The target is a GRAM domain-containing protein from Staphylococcus.

Target sequence: MEITTNCSLKTFIYRRVSVPGSLTLTNHHLTFASFSLTNSPLNIQIPLEDIKKVKLKKGIFIKSLGIFYNNDWYVFKYFQDDNYNKIYNHLNQKQK

Starting antibody Fv, numbered sequentially along each chain: VH: QVQLVQSGAEVKKPGASVKVSCKASGYNIKTHEINWMRQAPGQGLEWMGWINPSFGAETYADKFQGRVTFTLDTSISTAYMELSRLRSDDTAVYYCARALPVRKEPVIDKWGQGTLVTVSS VL: DVVMTQSPLSLPVTLGQPASISCRSSQSLEDFDGKNYLHWYLQKPGQSPQLLIYLASNRAWGVPDRFSGSGSGTDFTLKISRVEAEDVGVYYCMQTLFDYDTFGQGTKLEIK

Computed backbone of the complex, before any changes:
Amino acid sequence: MEITTNCSLKTFIYRRVSVPGSLTLTNHHLTFASFSLTNSPLNIQIPLEDIKKVKLKKGIFIKSLGIFYNNDWYVFKYFQDDNYNKIYNHLNQKQK
Amino acid sequence: QVQLVQSGAEVKKPGASVKVSCKASGYNIKTHEINWMRQAPGQGLEWMGWINPSFGAETYADKFQGRVTFTLDTSISTAYMELSRLRSDDTAVYYCARALPVRKEPVIDKWGQGTLVTVSS
Amino acid sequence: DVVMTQSPLSLPVTLGQPASISCRSSQSLEDFDGKNYLHWYLQKPGQSPQLLIYLASNRAWGVPDRFSGSGSGTDFTLKISRVEAEDVGVYYCMQTLFDYDTFGQGTKLEIK
């Protein structure tokens, strides 16, 4: 299973800076790959079993997906399609 | 002791530009974003935008987009705000302020003393 | 843009009496971490603003405990339990959750 959406990751170095890239859900991982920062710690692969919380916030114009992993929130926003819903639904079903 | 010291008051004519400096001391300017605000006489605070020192990223409030530019010279620990095509309603005190460091909540904790810019009509 | 609405805009208070200032936002200020990104500033006459309360309820360093903040989501309150002469000035709420930061209109506190 592989679901991909283009979005931006809110950086954890400078909270209000976001980096565009692709977010991919597979059977075992949630992976973010930035389009331009090939050697950055912002390129991250999160084992699904290590995700502690998943939240989806729908503002008036902005949808944000929050992933709590390694004692921090990873926030993805500016989704370019509706596949973020499929990713959220899959991750939320695994929360037990 | 953290300080943000701004350049002195300026008097400008409509159509001109102004560049306000903000010199940081007591911390590494590279570790905190710098926000810019203004306050017209007798009015409230208005956020103009911010600059991130590490990525060189800037955000400008829609009202100022196209007229304002934020820059940094990290070698002298100084941030700059330049506002162009000045109008009389740009008369205000301009403030720089820093937000808390990386991985902290974006809370502005230290403000400069302000710079009065007067645009005479 | 997120609209921040303060009330009252003018607050005359008798010295030693309590004061209360309301701030409402057009959208929730609560983020994924459960924190509310609402801050309070005081601008004393002739001075630059100073931080009083951050993240709705935390007092900044050096702020007297007569100042307290409360609220969540869209409704927030700053309280001063006993107003002193040094508390005169304009109080602003500010949100920093979204792409643009916004201030409330300000509340001018005066001793009557």

All structures and binding effects described here are computed predictions, not experimental measurements.

The first mutant is heavy-chain T31Y, in CDR-H1, where the threonine only grazes target Y14. The mutation is predicted to be neutral. The tyrosine finds no lasting contact, so its larger ring seems to add nothing at the edge of the site. The starting design remains the reference, the best design so far, on which each new mutant is built and against which it is judged.

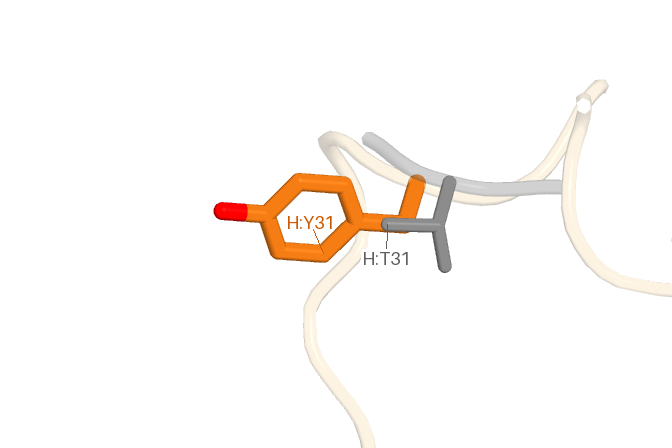
Heavy-chain T31Y, with the old side chain in gray and the new one in orange; target residues, blue in close-ups, are too distant to appear here. Throughout, dashed lines are the polar contacts of just the one model drawn; the text goes by what most predictions agree on, which may be fewer bonds.

Heavy-chain N52V changes a CDR-H2 asparagine that lies against target Y14. This mutant is expected to bind about as well as the reference. Valine still rests on Y14, although heavy-chain N35 loses its hydrogen bond to target R16 and heavy-chain W50 leaves target V17. Packing on the tyrosine apparently does not require an amide. The asparagine stays.

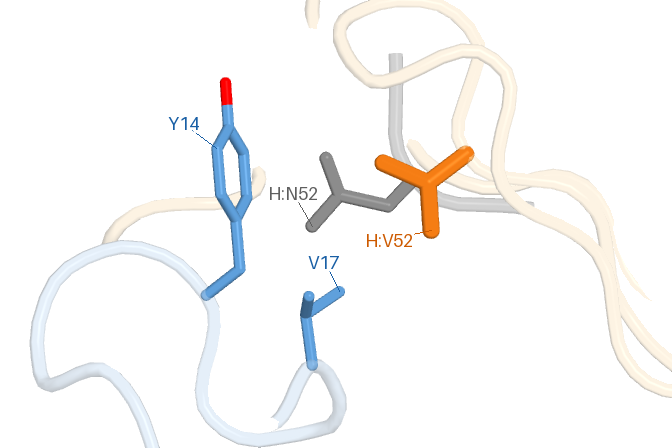
Heavy-chain N52V beside target Y14 and V17.

In CDR-L1, light-chain D33R reverses the charge of a residue that lightly touches target W73. The mutant is expected to be a weaker binder and is set aside. It cannot be placed reliably on the target, so its contacts are unknown. One possible reason for the result is repulsion, since the site is already rich in lysine and arginine.

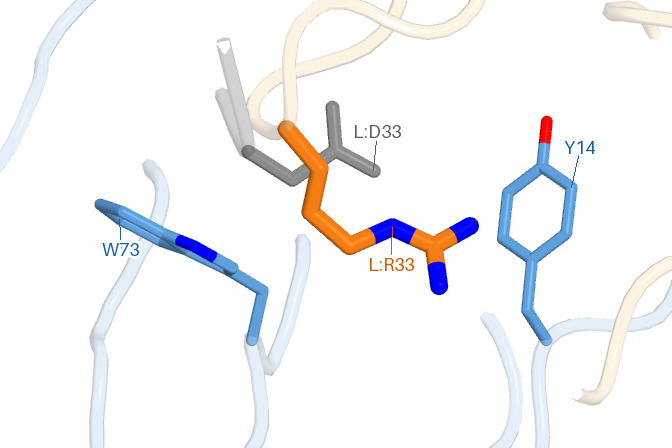
Light-chain D33R with target Y14 and W73.

Heavy-chain L100I alters a CDR-H3 leucine that has no consistent contact with the target. The mutation is predicted to be beneficial, and the mutant becomes the reference. Isoleucine does not engage the target either, but other heavy-chain residues change their contacts. E33 gains a hydrogen bond to target Y14, W50 packs against the same tyrosine, and E105 forms a salt bridge with target R15, while N35 loses its hydrogen bond to target R16. Isoleucine branches closer to the backbone than leucine does, so it may act indirectly by reshaping the loop.

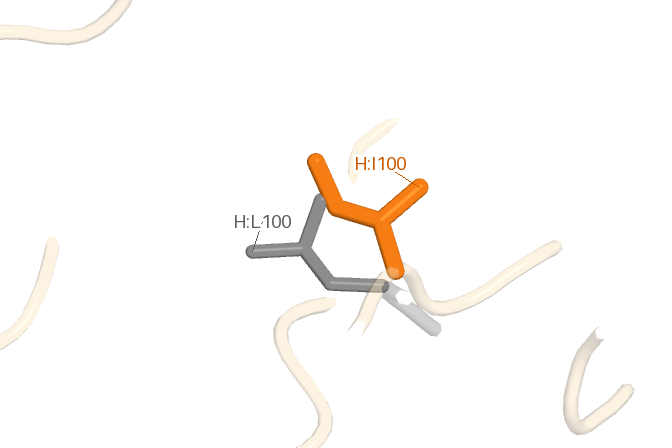
Heavy-chain L100I, with the old binder laid onto the new pose and no target residue near enough to draw.

Heavy-chain F55Y adds a hydroxyl to a CDR-H2 ring that sits against target I13, Y14 and V17. The predicted effect is deleterious, so phenylalanine is retained. Of those partners the tyrosine keeps only Y14, which itself loses its hydrogen bond to heavy-chain E33 and its packing with heavy-chain W50 and N52. A new hydrogen bond from the backbone of light-chain L97 to target K10 does not appear to compensate. A hydroxyl is costly to bury without a partner, and it probably suits this largely nonpolar patch poorly.

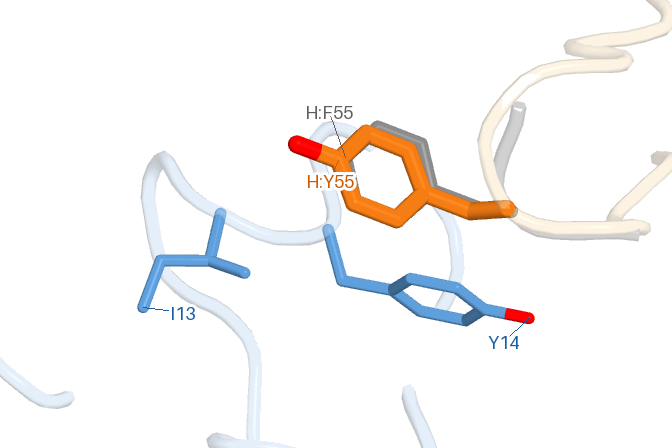
Heavy-chain F55Y near target I13 and Y14, with the old binder superimposed on the new pose.

The next mutant combines heavy-chain N52F/P53L with light-chain K35Y. Of the old residues, only the asparagine engages the target, through packing and a hydrogen bond with Y14. This mutant is expected to be a stronger binder, and all three mutations pass into the reference.

Heavy-chain F52 lies against target Y14, while the new leucine and tyrosine make no lasting contact. In CDR-H3, heavy-chain P101 now meets target Y14, and heavy-chain K104 packs against target I13 and forms a backbone-to-backbone hydrogen bond with target R15. In exchange, heavy-chain W50 leaves Y14, and the salt bridges from heavy-chain E105 to target R15 and from light-chain D31 to target K10 disappear. A closer fit of CDR-H3 may explain the gain, but no single mutation can take the credit.

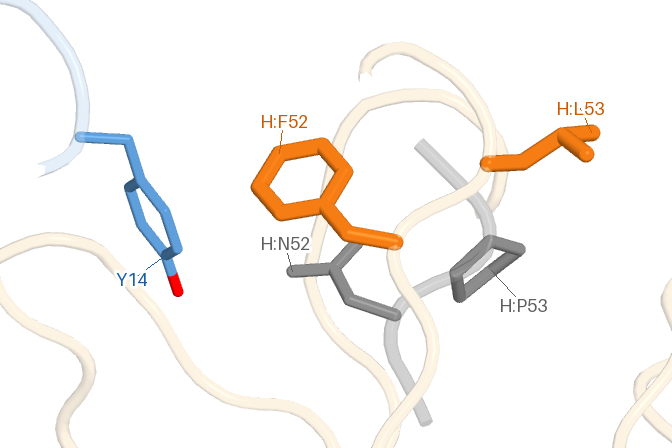
Heavy-chain N52F/P53L with target Y14.

Light-chain L97Y replaces a CDR-L3 leucine that has no regular partner on the target. Predicted binding is essentially unchanged, and the reference stands. The tyrosine just reaches target K57, while light-chain D31 loses a salt bridge to that lysine. Such a glancing contact probably buries too little surface to help.

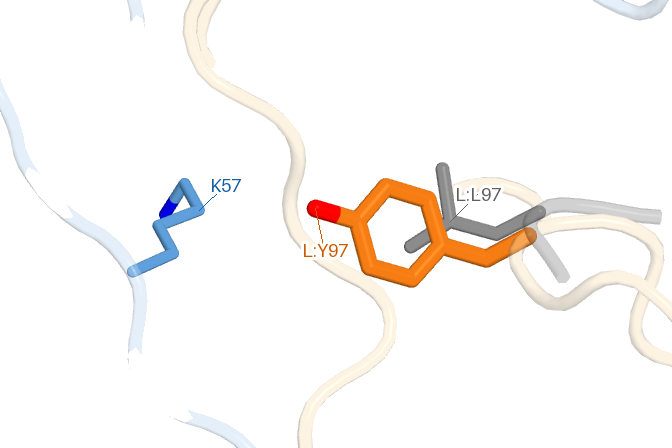
Light-chain L97Y next to target K57.

In CDR-H3, heavy-chain R103W replaces an arginine that only brushes target R15. The mutation is predicted to be deleterious and is not kept. Tryptophan finds no stable contact, and its neighbors lose theirs: heavy-chain K104 gives up a hydrogen bond to the backbone of target F12 and its packing on target I13, and heavy-chain E105 comes away from target R15. The bulky ring may disturb the way the loop presents these residues.

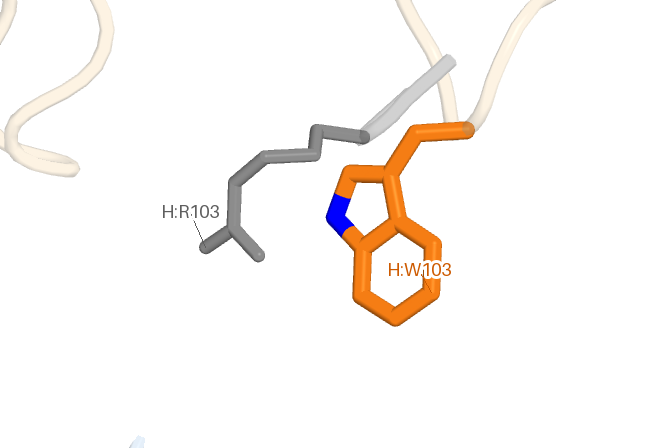
Heavy-chain R103W, with no target residue close enough to show.

Heavy-chain F52H/F55Y is paired with light-chain Y35K. In the reference, both phenylalanines touch target Y14, heavy-chain F55 also covers target I13 and V17, and the light-chain tyrosine has no steady partner. A weaker binder is expected, so the reference is unchanged.

The histidine keeps Y14, the new tyrosine keeps I13 and Y14 but loses V17, and the lysine makes no lasting contact. Heavy-chain P101 and K104 lose the contacts they gained in the earlier triple mutant. The salt bridges lost then return, and the backbone of light-chain T96 hydrogen-bonds to target R15. Heavy-chain F55Y is a plausible cause, having been predicted to be deleterious alone, but the other mutations may contribute.

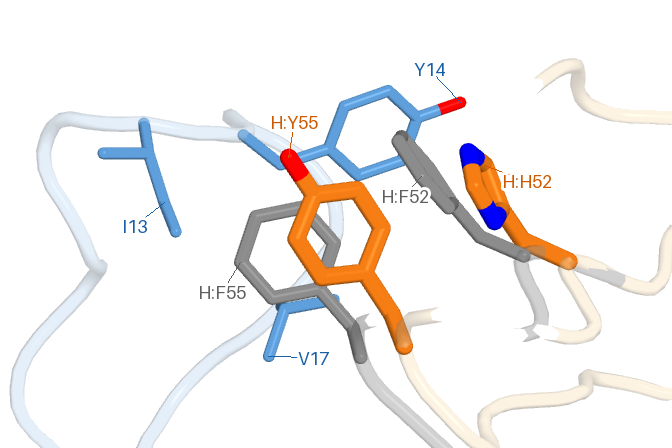
Heavy-chain F52H/F55Y with target I13, Y14 and V17.

Heavy-chain E105T shortens a CDR-H3 side chain that rests against target R15 and removes its charge. The change is predicted to be neutral. Threonine packs against R15 too, which suggests that the negative charge contributes little in this setting. The reference keeps glutamate.

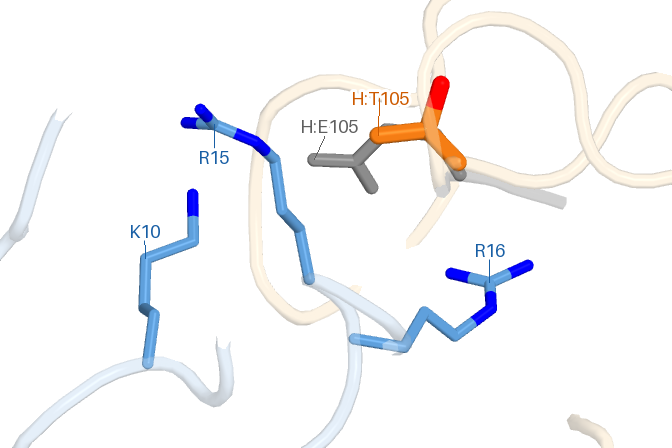
Heavy-chain E105T among target K10, R15 and R16.

Another mutant joins heavy-chain W50D to light-chain F32T/T96Q. Heavy-chain W50 packs against target R16, which light-chain T96 only skims. Light-chain F32 lies across the target's strands at K55, K57, S64, G66, W73 and V75, and its backbone hydrogen-bonds to W73. This mutant is expected to be a far weaker binder and is dropped. No reliable bound structure emerges. Replacing aromatic rings with small polar groups probably removes important packing, though the effects of the three mutations cannot be separated.

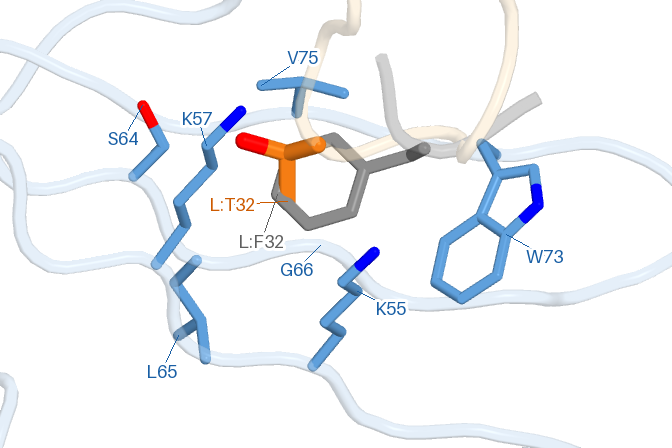
Light-chain F32T with target K55, K57, S64, L65, G66, W73 and V75.

Light-chain Y37L changes a CDR-L1 tyrosine with no persistent target contact. It is predicted to be beneficial, making this mutant the new reference. Leucine also stays off the target. Heavy-chain E33, E105 and P106 lose packing against target R16, R15 and Y14, respectively, and light-chain D33 comes close to the like-charged target D72. These contacts do not explain the improvement.

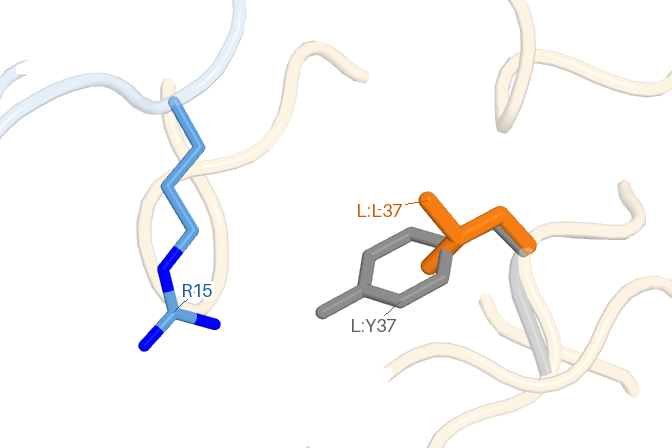
Light-chain Y37L with target R15.

Heavy-chain F52H is now made alone, at the ring that lies against target Y14. The mutant is expected to be neither a stronger nor a weaker binder, and phenylalanine stays. Histidine preserves the packing, as asparagine and valine did, so the position seems tolerant. This also makes the histidine a less likely cause of the decline seen when it accompanied heavy-chain F55Y and light-chain Y35K.

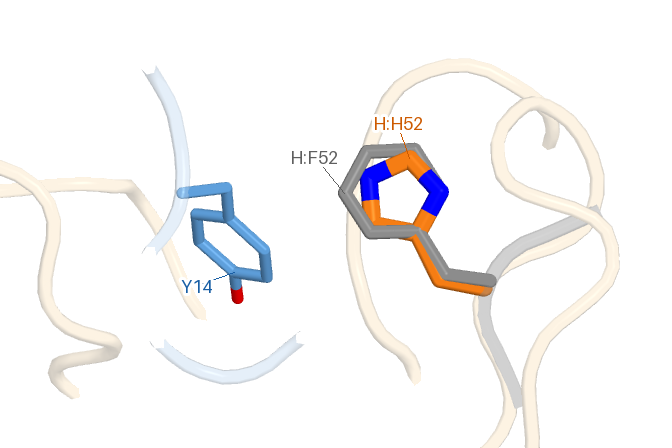
Heavy-chain F52H beside target Y14.

Light-chain D31G removes a CDR-L1 side chain that by now only grazes target R15 and K57. The predicted effect is neutral, and the mutation is not carried forward. Glycine retains a faint contact with K57, so the aspartate appears to contribute little in this reference.

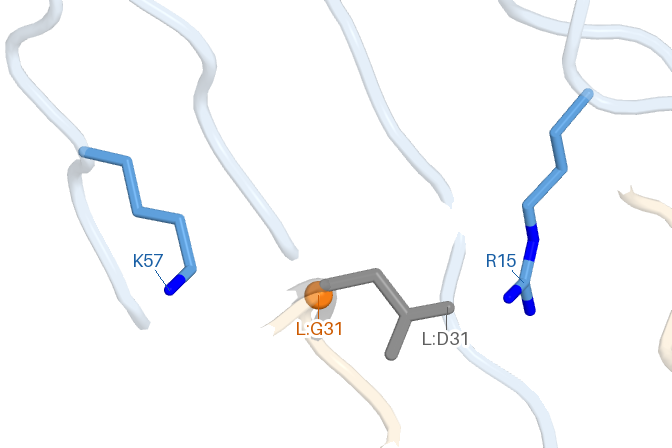
Light-chain D31G near target R15 and K57.

Light-chain D31F puts a large ring in place of the same aspartate, with its slight contacts to target R15 and K57. This too is predicted to be neutral, leaving the reference as it is. Phenylalanine packs against target R15 and V75, heavy-chain E33 regains its packing on target R16, and heavy-chain E105 regains its salt bridge with R15. However, light-chain F32 loses its backbone hydrogen bond to target W73, and light-chain D33 loses a salt bridge with R15 while moving clear of target D72. The gains and losses plausibly cancel.

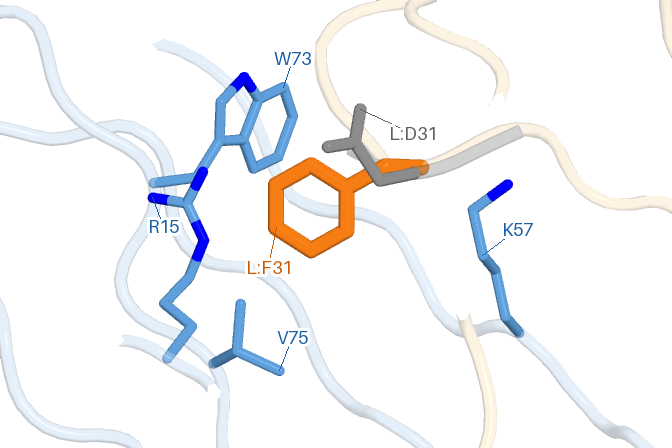
Light-chain D31F with target R15, K57, W73 and V75.

The best design overall carries heavy-chain N52F/P53L/L100I and light-chain K35Y/Y37L. It is expected to be a far stronger binder than the starting antibody, although its interface is predicted with only moderate confidence.

Final sequence: VH: QVQLVQSGAEVKKPGASVKVSCKASGYNIKTHEINWMRQAPGQGLEWMGWIFLSFGAETYADKFQGRVTFTLDTSISTAYMELSRLRSDDTAVYYCARAIPVRKEPVIDKWGQGTLVTVSS VL: DVVMTQSPLSLPVTLGQPASISCRSSQSLEDFDGYNLLHWYLQKPGQSPQLLIYLASNRAWGVPDRFSGSGSGTDFTLKISRVEAEDVGVYYCMQTLFDYDTFGQGTKLEIK

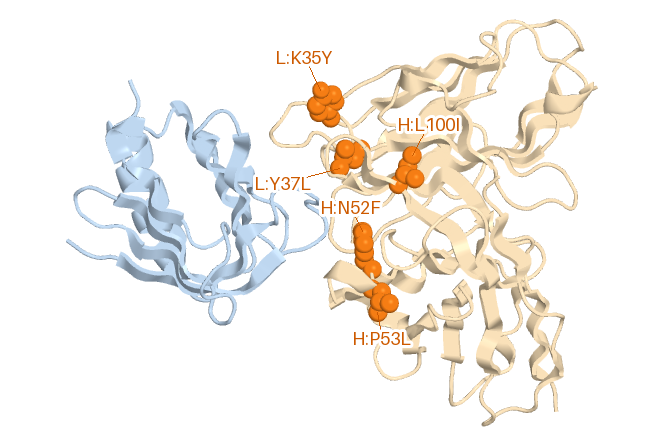
The whole final complex, with the target in pale blue, the binder in pale orange and the side chains that differ from the start as orange spheres.

Against this target, the predictions favor aromatic packing on two surfaces. On the target loop, heavy-chain F55 covers I13, Y14 and V17 and does better as phenylalanine than as tyrosine. Heavy-chain W50 lies against target R16, and heavy-chain position 52 accepts varied side chains that pack on target Y14. On the strands, light-chain F32 spans the patch around target W73 and V75. The case for keeping heavy-chain W50 and light-chain F32 aromatic rests on their contacts and on a combined mutant, since neither is changed alone.

Around these rings, acidic residues meet the target's positive charges. Heavy-chain E33 and light-chain D101 pair with target R16, light-chain D99 with target K77, and light-chain D33 with target R15. Not every acid is needed, as heavy-chain E105 and light-chain D31 can be replaced without predicted cost. Heavy-chain K104 supplies a long basic side chain that runs along target F12, I13 and R15 and pairs with target D72.

The predictions also favor isoleucine at heavy-chain 100 and leucine at light-chain 37, although neither holds the target directly. They argue against a hydroxyl on heavy-chain F55, tryptophan at heavy-chain 103, arginine at light-chain 33, and the combination of heavy-chain W50D with light-chain F32T/T96Q.